# Substitutions in a minibinder against a DUF4286 protein

The target was a DUF4286 domain-containing protein from Bacteroidota.

Target sequence: MILYNITFTVFNEIEEDFVQWMKETHIPDIFATGLFTEHRFFRLLNSPDDHATNYSLQFYAENTGKLIEYESRFAHALRYETQARYGQKALAFRTLMEAVK

Starting minibinder, 68 residues: KITIELEAGGFSATLSSDDADELRELFKEVIERYKEYLKNSGEDDEDMKLSVRILKKSFEQFLKAFLS

In silico complex, binder last:
Amino acid sequence: MILYNITFTVFNEIEEDFVQWMKETHIPDIFATGLFTEHRFFRLLNSPDDHATNYSLQFYAENTGKLIEYESRFAHALRYETQARYGQKALAFRTLMEAVK
Amino acid sequence: KITIELEAGGFSATLSSDDADELRELFKEVIERYKEYLKNSGEDDEDMKLSVRILKKSFEQFLKAFLS
Repeated sequence: MILYNITFTVFNEIEEDFVQWMKETHIPDIFATGLFTEHRFFRLLNSPDDHATNYSLQFYAENTGKLIEYESRFAHALRYETQARYGQKALAFRTLMEAVK
Repeated sequence: KITIELEAGGFSATLSSDDADELRELFKEVIERYKEYLKNSGEDDEDMKLSVRILKKSFEQFLKAFLS
């Protein structure tokens, strides 16, 4: 099982719109690809700056093949949705992790 | 090996290392590239300073949360 973590840093001025858009549009769009089995969405309690808040969006994939398919077929368009809507007001840090048994 | 993909508007970078301190060193180069991107995009000095500050603080918080 692979955890695909995206940490978003959002400027406070767009935070309310970002949270609503993530829940209602962007997360459903990513999950509708059928490549992830679960997702979780958290606000990090420590603020990086007085003007920004961090969020963690986590998608769980069965294997690396699902992530390769996501990257090749869907990722560019879905990342562009965020870029087109928020520009530099939403930063993303992406990393991959494997579950340890 | 730890691989971090960073995205900020139209700017992107990938950092990869076995060690968090090396990731911080690589990030210094990423910051210089981000500054140049912002300058070429027509950002004024005040907006550029804010964007760079937030990216720096966010990266450090990400490393602490993820790697500590």

The site was a sheet face bearing target T7, T9, F11, L91 and F93, bordered by a loop containing P48, D49 and H51. The binder's first strand paired with the sheet's edge, and its second helix lay across the face. All structures and binding changes described here were computed predictions, not experimental observations. Each mutant was compared with the parent sequence, meaning the best design up to that point.

## E7->D + V30->I + S58->V

In the first strand, E7 paired with the backbone of target A92 and formed a salt bridge with target R94. V30, in the first helix, had no stable target contact, while S58, in the second, hydrogen-bonded to target T9 and rested against target F93. The mutant ranked worse. It could not be placed reliably on the target, so contacts offered no explanation.

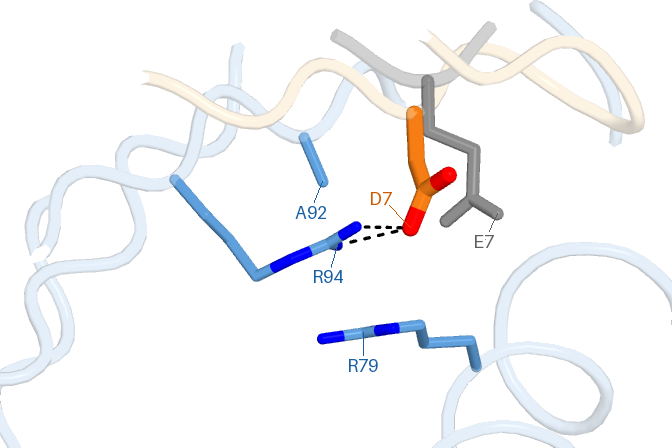
E7->D near target R79, A92 and R94, with the old side chain gray, the new one orange and target residues blue. The close-ups each come from a single predicted structure, whose polar contacts are dashed; only those that persist from model to model count as bonds in the text.

## L38->E

L38, in the first helix, only grazed target Q88. The substitution was predicted to be deleterious. Glutamate kept that marginal contact, so the cost may have lain in the binder's own packing.

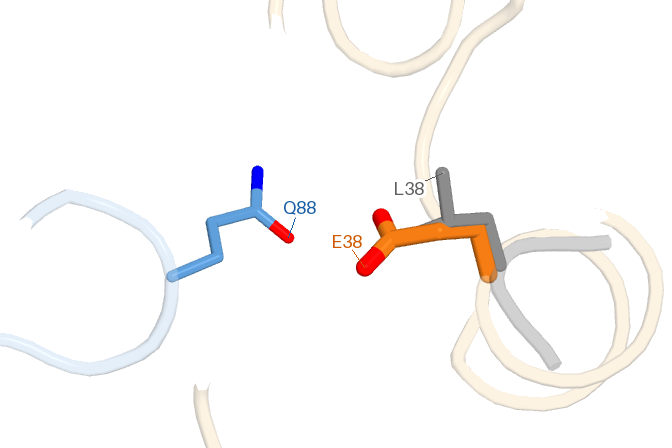
L38->E beside target Q88.

## E5->D + L6->A + L55->Y

In the first strand, E5 paired with the backbone of target R94 and L6 touched target F93. L55, in the second helix, lay against target L91 and F93. This mutant was predicted to bind far worse. No dependable binding arrangement emerged, and no single substitution could be blamed.

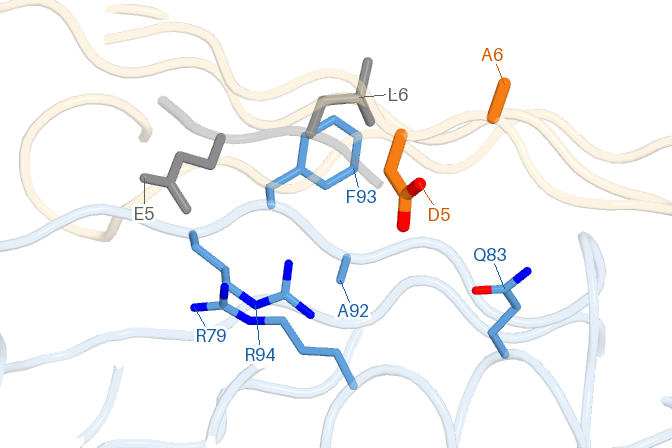
E5->D and L6->A, overlaid on the parent's pose, near target R79, Q83, A92, F93 and R94.

## F59->V

F59, in the second helix, met the ring of target F93. Valine ranked worse. It still reached that ring, but binder I4 no longer did, and binder T3 lost its backbone hydrogen bond to target T95. The larger side chain may have helped position the first strand.

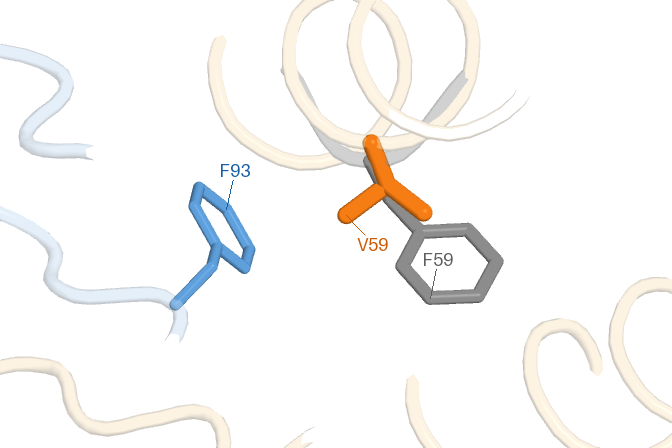
F59->V beside target F93.

## S17->G

S17, in the second strand, made no persistent contact with the target. The mutant was predicted to bind better and became the parent sequence. Glycine made none either, so any benefit was presumably indirect, perhaps through backbone freedom.

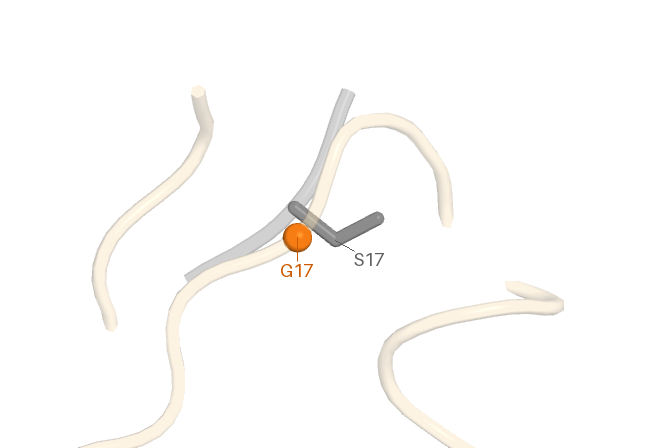
S17->G, with no target residue close enough to draw.

## S51->L

S51, in the second helix, scarcely reached target F11. Leucine was predicted to be beneficial and was carried forward with G17. It nestled against target F11 and Q88, although binder L50 lost contact with target H51. A larger nonpolar side chain probably covered the aromatic ring more fully than serine could.

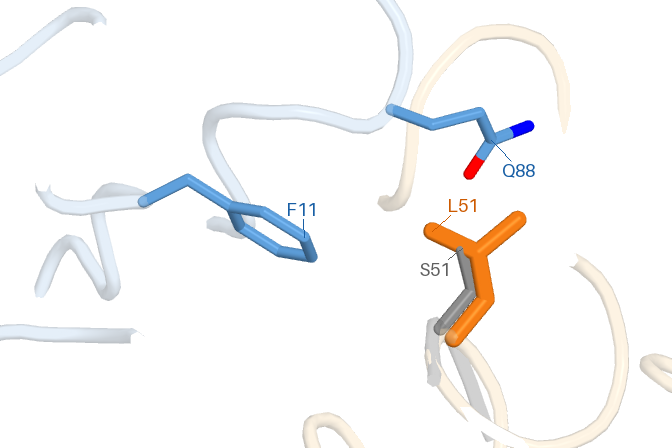
S51->L with target F11 and Q88.

## E43->K

E43 sat in a loop without a regular target partner. Reversing its charge was predicted to be neutral, and the substitution was not kept. Lysine merely brushed target Q88, suggesting that charge mattered little here.

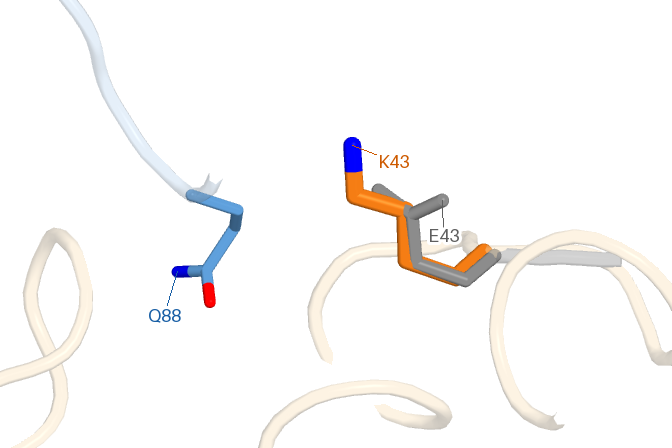
E43->K near target Q88.

## L55->F

L55 contacted the hydrophobic target pair L91 and F93. The mutant ranked about the same, and leucine stayed. Phenylalanine touched both partners, while binder I4 lost target F93. The position apparently accommodated a ring without profiting from it.

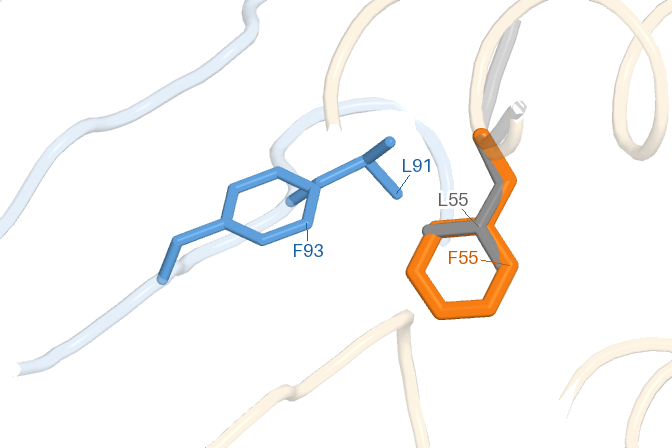
L55->F with target L91 and F93.

## E5->D + R53->L + F62->S

Besides its strand pairing, E5 now formed a salt bridge with target R79. In the second helix, R53 bridged to target D49 and hydrogen-bonded to target H51, and F62 covered target T7, F93 and T95. The combination ranked far worse. D5 kept the pairing without the salt bridge, L53 and S62 made only glancing contacts, and backbone hydrogen bonds from binder T3 and A8 disappeared. Both lost charge pairs and lost packing plausibly contributed.

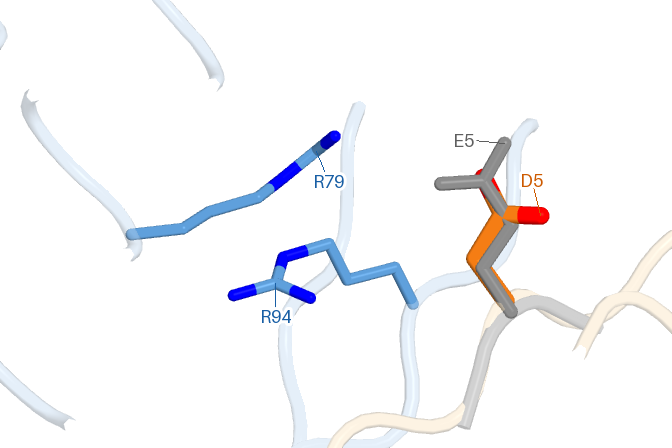
E5->D with target R79 and R94.

## L50->A + S58->N + F66->Y

Along the second helix, L50 touched target F11, S58 target T9 and F93, and F66 target N5 and M97. The mutant was predicted to bind much worse. Its placement on the target was uncertain, leaving the cause unresolved.

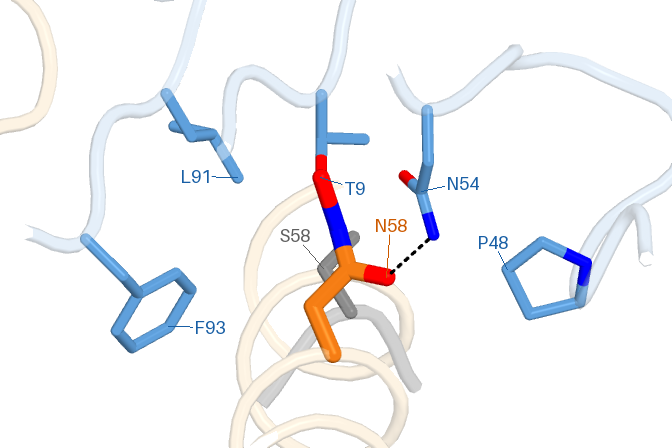
S58->N among target T9, P48, N54, L91 and F93.

## L6->A

L6 leaned on target F93 from the first strand. Alone, the substitution was predicted to be neutral and was not adopted. Alanine still reached the ring. This suggested that the earlier loss with E5->D + L6->A + L55->Y arose from the other substitutions or their combination, though the parent sequence had since changed.

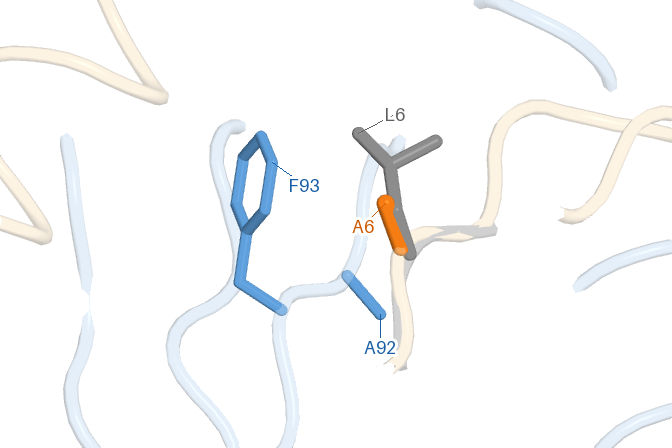
L6->A beside target A92 and F93.

## E5->I

E5 paired with the backbone of target R94 and bridged to target R79, but also lay near the like-charged target E71. Isoleucine ranked worse. Only the backbone pairing remained, so the attraction to arginine had probably outweighed the repulsion from glutamate.

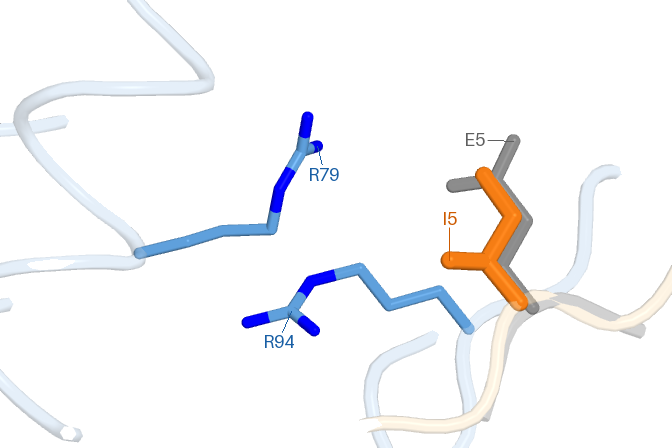
E5->I with target R79 and R94.

## D47->E + S58->V + F59->L

In the second helix, D47 had no lasting target contact, S58 sat against target T9 and F93, and F59 shared the latter. Together the substitutions were predicted to be strongly deleterious. E47 skimmed target F11 and K89, V58 added target P48, and L59 retained target F93. However, binder T3, L55 and K57 lost contacts with target T95, L91 and P48, respectively. Valine may have shifted the helix, but its effect was not isolated.

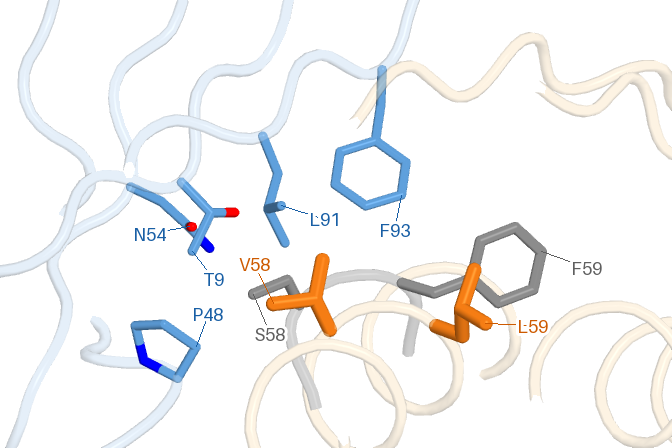
S58->V and F59->L among target T9, P48, N54, L91 and F93.

## A8->L

A8, in the first strand, made a backbone hydrogen bond to target Q88. The mutant was predicted to bind worse. Leucine kept the bond and reached target L91, but binder I4 lost target F93 and binder Q61 lost target P48. The added bulk may have disturbed the fit elsewhere.

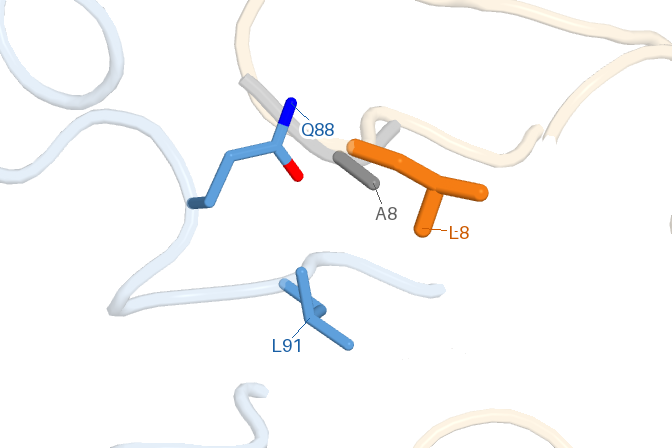
A8->L with target Q88 and L91.

## I54->S

I54, in the second helix, fitted among target F11, D49 and A52. Serine ranked far worse. It still touched target F11 and hydrogen-bonded to target D49, but binder R53 lost its bond to target H51 and binder K57 its salt bridge to target D49. A nonpolar side chain here probably helped seat the target loop against those basic residues.

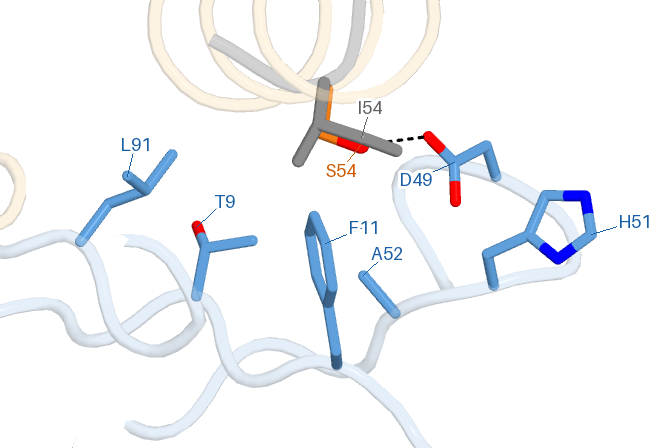
I54->S among target T9, F11, D49, H51, A52 and L91.

## R53->Y + F59->L + A65->I

R53 engaged target D49 and H51, F59 touched target F93, and A65, farther along the same helix, had no consistent partner. The mutant ranked worse. Y53 lay against target D49 and hydrogen-bonded to it, L59 kept its contact, and I65 grazed target L44. Neither binder position 53 nor K57 now formed a salt bridge with target D49, a plausible cost that could not be assigned to one substitution.

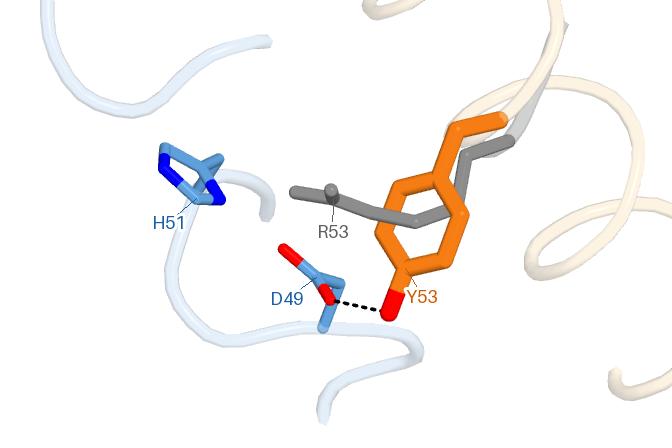
R53->Y with target D49 and H51.

## S58->T

S58 faced target T9 and F93. Adding just a methyl group was predicted to be strongly deleterious. Threonine kept both contacts and hydrogen-bonded to target T9, and binder L50 regained target H51. Yet binder I4 lost its packing, and binder A8 and R53 lost hydrogen bonds to target Q88 and H51. Space here was probably tight, consistent with the poorer ranking of every mutant carrying valine or asparagine at this position.

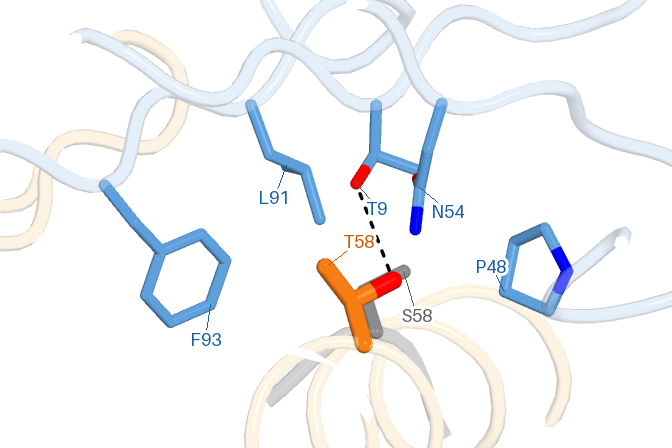
S58->T among target T9, P48, N54, L91 and F93.

## T3->I + L51->S + F62->H

T3, in the first strand, made a backbone hydrogen bond to target T95. L51 covered target F11 and Q88, and F62 covered target T7, F93 and T95. The mutant was predicted to bind far worse. I3 and S51 made only faint contacts, while H62 kept target F93 and hydrogen-bonded to both threonines. The new polar bonds apparently did not offset the losses, which included undoing the favorable S51->L.

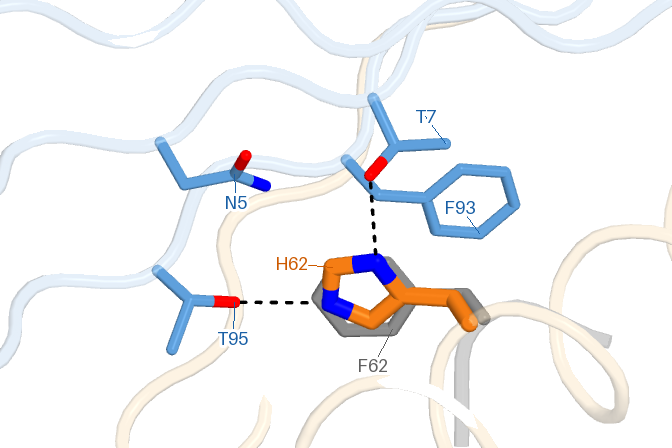
F62->H with target N5, T7, F93 and T95.

## E7->Q + F11->L + I54->V

E7 paired with target A92 and bridged to target R94. The binder's own F11, in the second strand, had no stable target contact, and I54 touched target F11, D49 and A52. The mutant ranked better, and all three substitutions were kept. Q7 preserved the backbone pairing without the salt bridge, L11 stayed off the interface, and V54 retained target F11 and D49. Binder Y37 and L50 gained packing against target Q88 and H51, while binder I4 and A8 lost contacts. Valine kept the nonpolar character that serine had lacked, but the contacts did not reveal which substitution helped.

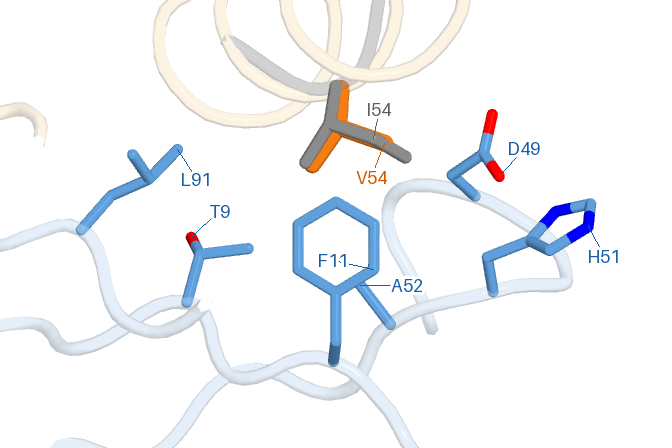
I54->V among target T9, F11, D49, H51, A52 and L91.

## The final design

The best design carried E7->Q + F11->L + S17->G + S51->L + I54->V. It ranked far better than the start, with a confidently predicted interface.

Final sequence: KITIELQAGGLSATLSGDDADELRELFKEVIERYKEYLKNSGEDDEDMKLLVRVLKKSFEQFLKAFLS

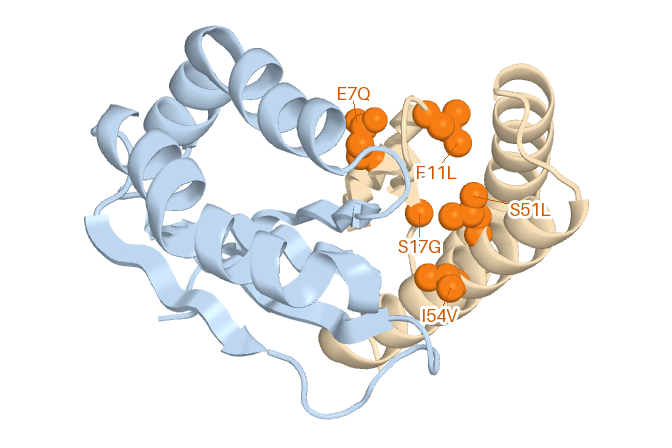
The final complex, with the target pale blue, the binder pale orange and side chains that differ from the start as orange spheres.

## What this target wanted from a binder

The predictions favored a strand paired with target A92 and R94, with glutamate at binder position 5 reaching target R79. The salt bridge from position 7 appeared dispensable, at least in the final combination.

On the helix, they favored nonpolar side chains at binder positions 50, 51 and 54 around target F11, notably leucine at 51 and valine or isoleucine at 54. Around target F93, they favored leucine or phenylalanine at 55, phenylalanine at 59 and a small serine at 58. Phenylalanine at 62 and the basic R53 and K57 facing target D49 also seemed useful, although none was varied alone.

The predictions argued against enlarging binder S58 or A8, shrinking F59, making position 54 polar, or placing glutamate at 38. They also cautioned against prizing a new hydrogen bond when it came at the expense of packing or salt bridges elsewhere.